Successive substitutions in a nanobody directed at an Amycolatopsis DUF4258 domain-containing protein

The target is a DUF4258 domain-containing protein from Amycolatopsis, and the sequence used here may be one domain of it. The binder is a nanobody. Residues in both chains are numbered sequentially from the first one shown, so the nanobody numbers follow no antibody scheme.

Target sequence: MPDPGYPHEIEYRHERARGYREHVYTERVDDMGFCLEHHKDRREAWLARYTGACAEDYFRRVRPRRGTWVVSVYRLLESDRMHLVTIRMTWPARKSGDHPSEKPAPGRR

Starting nanobody: QVQLQESGGGLVQPGGSLRLSCAASGSISFIYAAGWYRQTPGNQRELVATILGRGLTYYADSLKGRFTISRENAENTVYLQMNSLKPEDTAIYYCKYLLYGADGSLKPYWGQGTQVTVSS

Computed backbone of the complex, before any changes:
């Protein structure tokens, strides 16, 4: 039987200055329902937490340029992709307990 | 080269408990995510629970809080504690890891499955 799947991409962009973002890395995840399957009532909060955890893992593994990062998740469809969540994070995290901002993509507010 | 093996399944009465284990043979890279699925004949595999490498967990609503996924970092072993078992929990349970492949992408690896039977 074919496995159910939620293939998705996690896109990492570095914000060099006020609104100028450089694409740095895209990670393809062949998710079999692990990460994107969720209840409607908690979906936004879960997606933000998931994306933050993915980004922290990426940052710790790669140790990229310091500063503000914009991280987005897209579910991959046959001929298109669907935006799910975008968050902004500071790397390294600030000492005073700062955490990633949960901002949707432009036009989703 | 990575092989996952489930253990801990078996026959149990309704209301009972089982603890499933999933262990990898060989040397493995960082475990990005792991989880458990279950499957009955003629149906698709159903996600049961998942745990990310940093401990974030998710459960299918059909479990109603009866199952707990956990991980022992030192052993690269993932567990599923199943309590208050019901006949509808009868299935083959598979574990799955997401690991980094040689090309840097995340790849799924599946276990062989372990039978859980809850007799009424």
């Amino acid at each position: 039987m074919p496995d159910p799947g939620y293939p998705h991409e996690i896109e990492y962009r570095h914000e060099r200055a006020r609104g100028y973002r450089e694409h740095v890395y895209t990670e393809r995840v062949d998710d079999m329902g692990f990460c994107l399957e969720h209840h409607k009532d908690r979906r936004e909060a879960w997606l933000a937490r998931y994306t933050g955890a993915c980004a922290e893992d990426y940052f710790r593994r790669v140790r990229p340029r310091r500063g503000t990062w914009v991280v987005s998740v897209y579910r991959l469809l046959e001929s298109d992709r669907m935006h799910l969540v975008t968050i902004r994070m500071t790397w390294p995290a600030r000492k005073s307990g700062d955490h990633p901002s949960e901002k949707p993509a432009p036009g989703r507010r | 080269q990575v092989q996952l093996q489930e253990s801990g399944g078996g026959l149990v009465q309704p209301g009972g408990s089982l603890r499933l284990s999933c262990a990898a043979s060989g040397s493995i890279s960082f475990i990005y995510a792991a989880g458990w699925y279950r499957q009955t004949p003629g149906n698709q595999r159903e996600l049961v629970a998942t745990i990310l490498g940093r401990g974030l967990t998710y459960y299918a609503d059909s479990l109603k809080g009866r199952f707990t996924i956990s991980r022992e970092n030192a052993e690269n072993t993932v567990y599923l504690q199943m309590n208050s078992l019901k006949p509808e929990d009868t299935a083959i349970y598979y574990c799955k890891y997401l690991l980094y492949g040689a090309d840097g992408s995340l790849k799924p690896y599946w276990g062989q499955g372990t039978q859980v039977t809850v007799s009424s």

The site combines helical residues, among them F34, W46, R49, Y50, C54 and D57, with the strand residues E27 to V29 and nearby loops. It therefore offers aromatic surface beside both acidic and basic side chains. In the modelled starting complex, binder residues L52 and L56 lie against the helices, Y58 reaches E37 and W46, and Y100 and L106 meet the strand. All structures and binding effects described here are computed by a model, not measured. Each variant is compared with the running best, which changes only when a variant is predicted to bind better.

The first variant joins Y100M+L106F, both in CDR3, and its predicted binding trails that of the running best. In the starting design, Y100 hydrogen-bonds to target residues E27 and R61, while L106 packs against E27 and V29. The model does not place either new side chain reliably, so the replacement contacts cannot be read. Methionine cannot reproduce the tyrosine's side-chain hydrogen bonds, which may contribute to the loss, but the two effects are not separated. The starting design is kept.

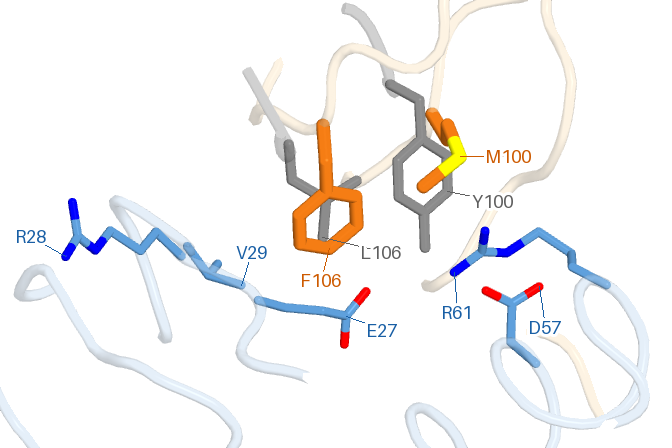
Close-up of Y100M and L106F, with the old side chains in gray, the new ones in orange and target residues E27, R28, V29, D57 and R61 in blue. The close-ups each come from a single predicted structure, whose polar contacts are dashed; the description keeps to bonds found in a majority of the models.

After F30R+Y58R, in CDR1 and CDR2, the predicted affinity for the target is far higher. F30 had packed on D57; R30 forms a salt bridge with D57, although it also sits close to the like-charged R61. Y58 had hydrogen-bonded to the backbone of E37 and packed on E37 and W46; R58 forms a salt bridge with E37 and packs on F34 and W46. A plausible reason is that the two positive charges suit the acidic residues they meet, though the pair does not show how much each contributes. Both substitutions are carried forward.

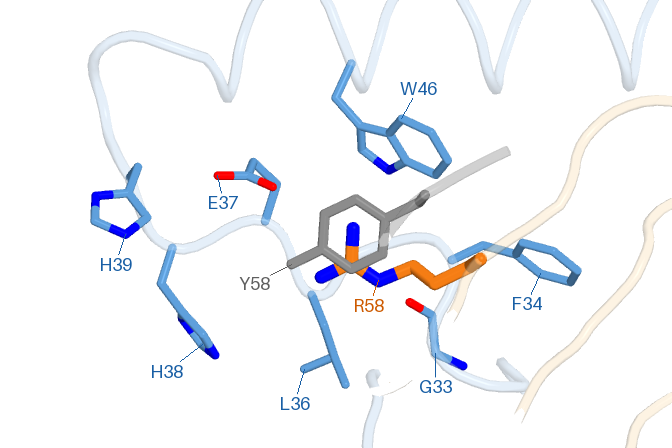
Close-up of Y58R with target residues G33, F34, L36, E37, H38, H39 and W46.

Predicted binding of the target deteriorates after L98F+L106S, both in CDR3. L98 packs on M32, and F98 keeps that contact while adding D30. L106 packs on E27 and V29, whereas S106 loses E27, keeps V29 and hydrogen-bonds to D30 and R28. The smaller, polar serine probably fills the space beside the strand less well, but the pairing leaves the cause open. Neither substitution is kept.

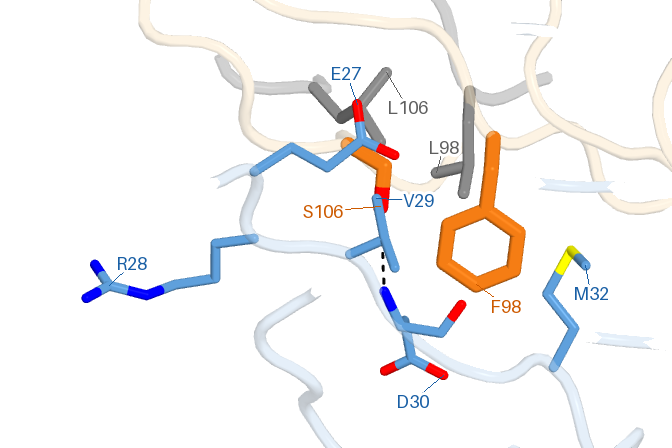
Close-up of L98F and L106S with target residues E27, R28, V29, D30 and M32.

Under P108D, in CDR3, the predicted affinity of this binder moves sharply downward. P108 makes no steady contact with the target in the running best, and the position of D108 is not predicted with confidence. The contacts therefore do not explain the size of the loss. P108 is retained.

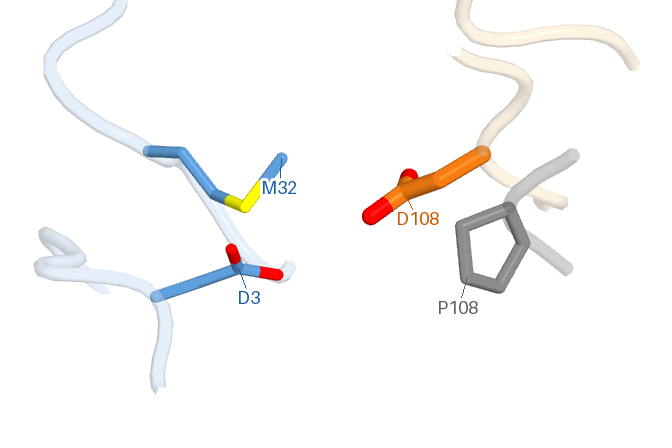
Close-up of P108D with target residues D3 and M32.

The T50M+Y100Q variant, altered in CDR2 and CDR3, is predicted to bind the target better. T50 packs on M32 and F34; M50 keeps only F34 of these. Y100 gives up its hydrogen bonds to E27 and R61, and Q100 makes only slight contact with E27. Elsewhere, R30 gains a salt bridge with E27 and D61 regains one with R42. The smaller Q100 may leave more room for R30 near E27, but the combined result does not show which substitution matters. Both enter the running best.

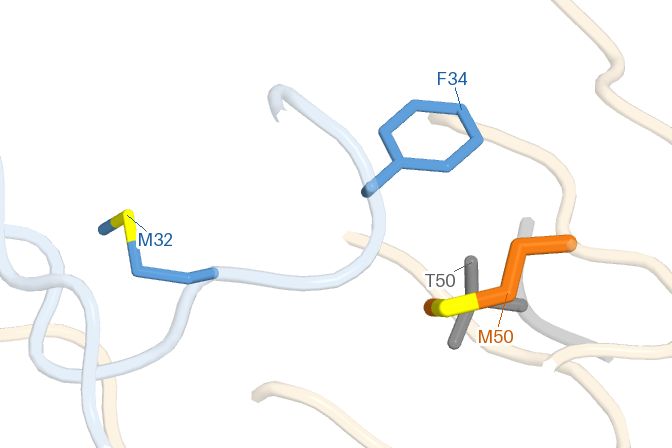
Close-up of T50M with target residues M32 and F34.

Binding by the L98Q+Q100Y variant is predicted to trail that of the running best by a wide margin. L98 packs on D31, a contact that Q98 almost loses. Y100 regains a hydrogen bond to E27 and packs on it, yet binder residues Y32, L52 and S105 each lose a contact. Restoring the tyrosine's hydrogen bond evidently does not offset the other changes, though the two substitutions cannot be judged apart. L98 and Q100 stay.

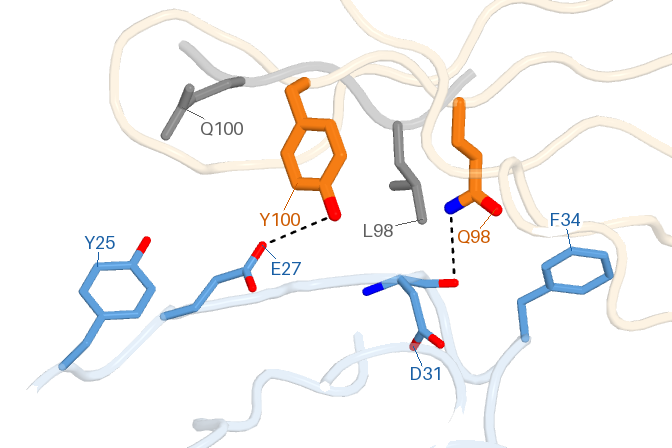
Close-up of L98Q and Q100Y with target residues Y25, E27, D31 and F34.

After R58N, in CDR2, the predicted affinity is lower. R58 forms a salt bridge with E37, hydrogen-bonds to the backbone of F34 and L36, and packs on W46. N58 retains only the packing on W46. A new salt bridge between binder R54 and target E56 does not make up the difference. The likely reason is that asparagine is shorter and uncharged, so it cannot pair with E37 as arginine does. R58 remains.

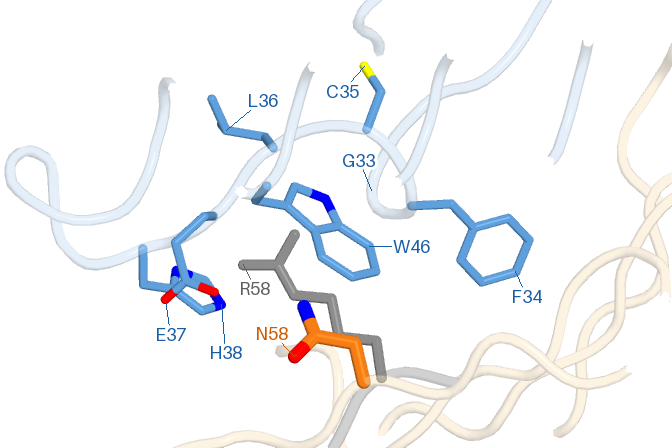
Close-up of R58N with target residues G33, F34, C35, L36, E37, H38 and W46.

Predicted binding deteriorates strongly after R30S, in CDR1. R30 bridges the acidic residues E27 and D57 despite its proximity to R61. The model gives no dependable placement for S30, but a neutral serine cannot form either salt bridge, which is probably costly here. R30 is kept.

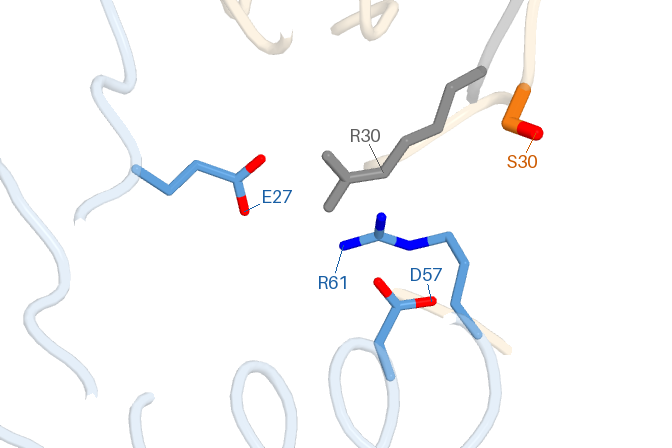
Close-up of R30S, with the variant laid onto the earlier design's pose, and target residues E27, D57 and R61.

Under L56N, in CDR2, the predicted affinity moves far downward. L56 packs on W46, R49 and A53. No trustworthy position emerges for N56, so its contacts remain unknown. Asparagine's polarity probably suits a place beside W46 and A53 less well than leucine does. L56 is kept.

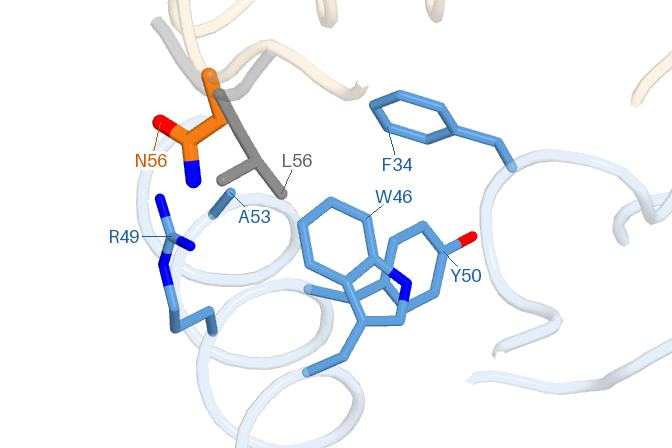
Close-up of L56N, with the variant laid onto the earlier design's pose, and target residues F34, W46, R49, Y50 and A53.

The Y32L variant, altered in CDR1, is predicted to bind the target better. Y32 hydrogen-bonds to Y50 and packs on C54, whereas L32 gives up both contacts and packs on D57. In CDR3, L98 gains V29 and P108 gains D30, while S105 loses its contacts with R28 and D30. This exchange does not clearly account for the gain, but because the substitution is made alone, the gain belongs to it. L32 joins the running best.

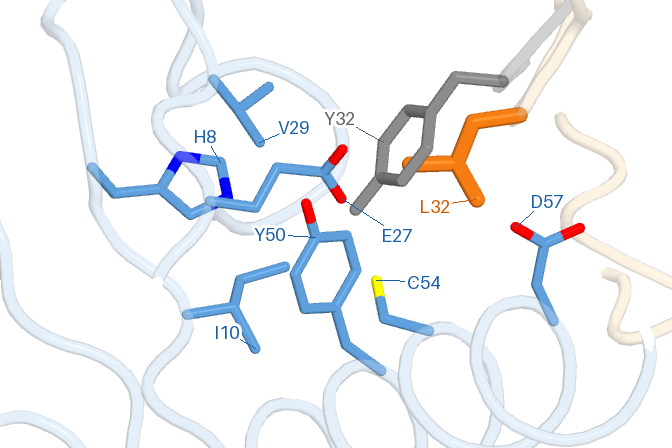
Close-up of Y32L with target residues H8, I10, E27, V29, Y50, C54 and D57.

Binding by the A33F variant, altered in CDR1, is predicted to trail that of the running best. A33 packs on F34, and F33 adds Y50 and C54. Meanwhile, binder residue Y37 loses F34 and L52 loses C54. The larger ring may crowd these neighbours, so that added contact brings no benefit. A33 stays.

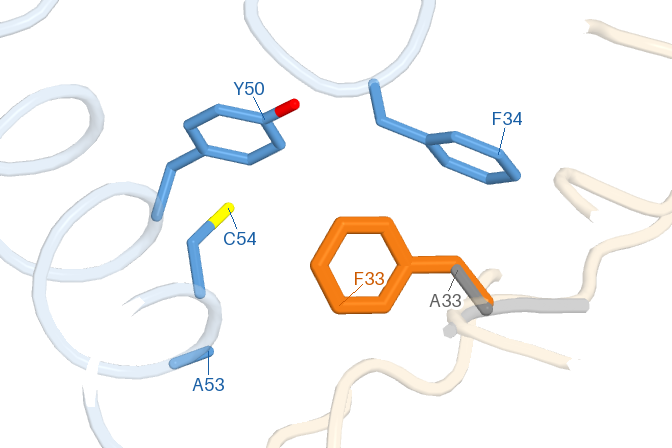
Close-up of A33F with target residues F34, Y50, A53 and C54.

After M50Q+S105D, in CDR2 and CDR3, the predicted affinity is lower. M50 packs on F34 and W46; Q50 loses W46 but hydrogen-bonds to the backbone of G33. S105 lies at the margin near D30, and D105 has no steady contact. Exchanging apolar methionine for polar glutamine may weaken the fit to the aromatic surface, but D105 could also contribute. Both substitutions are set aside.

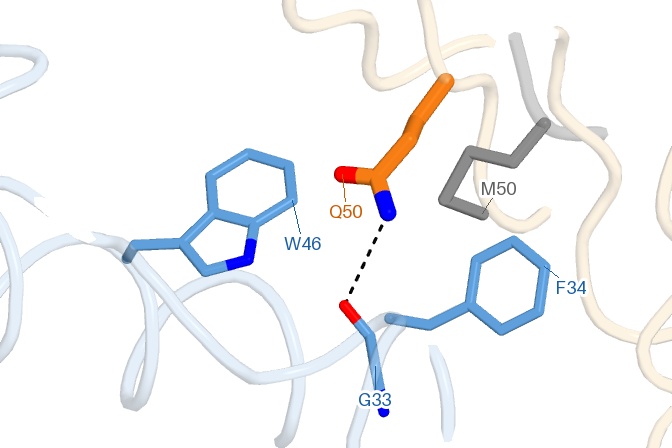
Close-up of M50Q with target residues G33, F34 and W46.

Predicted binding deteriorates markedly after L106E, in CDR3. L106 packs on E27 and V29, and its backbone hydrogen-bonds to D30. The model cannot settle the placement of E106. A negative charge so near E27 and D30 is likely to be repelled. L106 is retained.

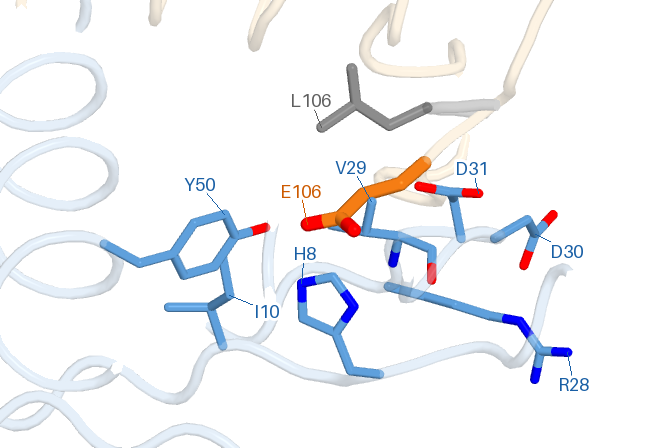
Close-up of L106E, with the variant laid onto the earlier design's pose, and target residues H8, I10, R28, V29, D30, D31 and Y50.

Under G35D+R58K, in CDR1 and CDR2, the predicted affinity moves far downward, and the whole binding pose shifts. G35 only grazes F34, and D35 makes no steady contact. R58 leaves E37 and W46 behind, with K58 forming a salt bridge to E56 instead. A33, Y37 and K96 all lose F34. Lysine keeps the positive charge, so charge alone does not explain the result, and the effect of D35 is not separable. Neither substitution is kept.

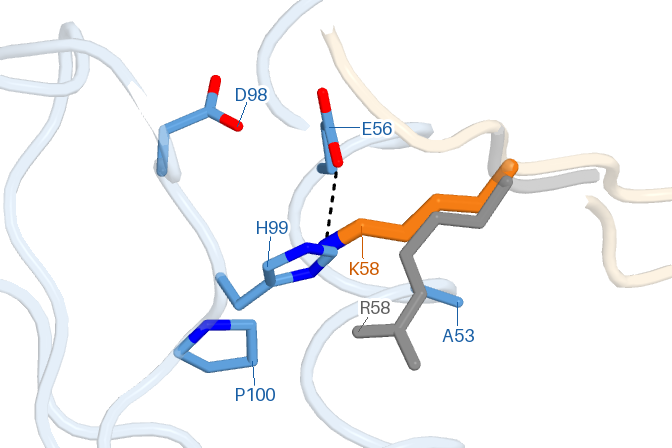
Close-up of R58K, with the old binder laid onto the new pose, and target residues A53, E56, D98, H99 and P100.

The R30S variant, now tested with L32 in place, is predicted to bind the target much worse. R30 again bridges E27 and D57, while S30 is only marginally in contact with D57 and R61. New contacts from L32, R45 and L52 do not compensate. The loss of positive charge beside two acids remains the likeliest reason. R30 is kept.

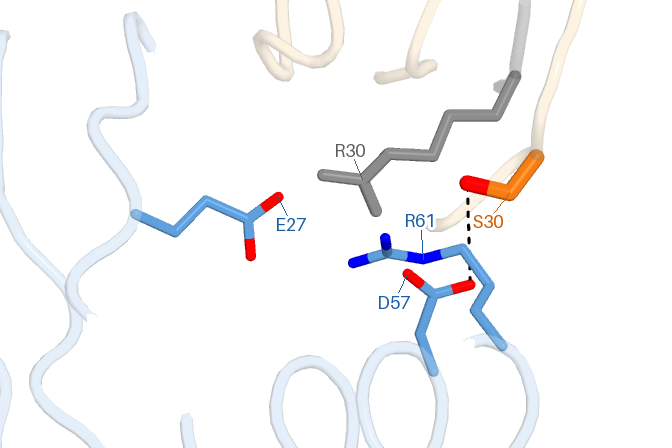
Close-up of R30S with target residues E27, D57 and R61.

Binding by the L56W+L106W variant, altered in CDR2 and CDR3, is predicted to trail that of the running best by far. W56 keeps W46 and R49 but loses A53. W106 keeps V29, loses E27 and reaches D57, while R30 loses its salt bridge with E27. Two much larger side chains may disturb the surrounding fit, though their effects cannot be divided. Both leucines stay.

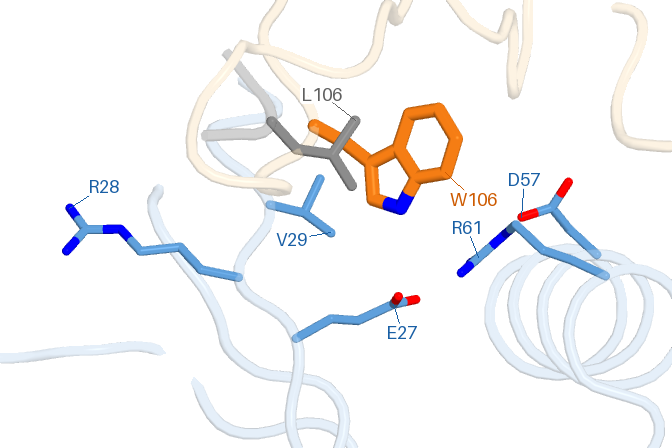
Close-up of L106W with target residues E27, R28, V29, D57 and R61.

The overall best is therefore the design carrying F30R+Y32L+T50M+Y58R+Y100Q, which is predicted to bind far better than the starting nanobody.

Final nanobody: QVQLQESGGGLVQPGGSLRLSCAASGSISRILAAGWYRQTPGNQRELVAMILGRGLTRYADSLKGRFTISRENAENTVYLQMNSLKPEDTAIYYCKYLLQGADGSLKPYWGQGTQVTVSS

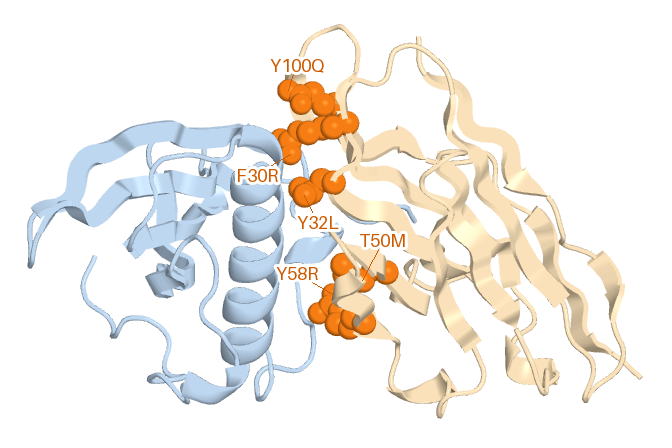
The whole final complex, with the target in pale blue, the binder in pale orange and the side chains that differ from the start as orange spheres.

Taken together, the predictions favor a binder that meets this site's acidic residues with arginine and its apolar surface with side chains of moderate size. Position 30 has the clearest charge requirement: arginine pairs with E27 and D57, and serine is much worse in both backgrounds tested. At position 58, arginine is favored for E37 and W46; asparagine is worse alone, while lysine is tested only beside G35D. Leucine suits position 56, where asparagine is strongly disfavored and tryptophan fails only in combination. Leucine also suits position 106 beside the strand. Glutamate there is strongly disfavored, and phenylalanine, serine and tryptophan all appear in weaker pairs. Position 32 favors leucine over tyrosine, for reasons the contacts leave unclear, and position 33 favors small alanine over phenylalanine. Methionine at 50 and glutamine at 100 arrive together, so their separate value is uncertain, as is that of leucine at 98. The predictions advise against aspartate at 108 and, more generally, against placing acidic side chains near E27, D30 and D31, or giving up the arginines at 30 and 58.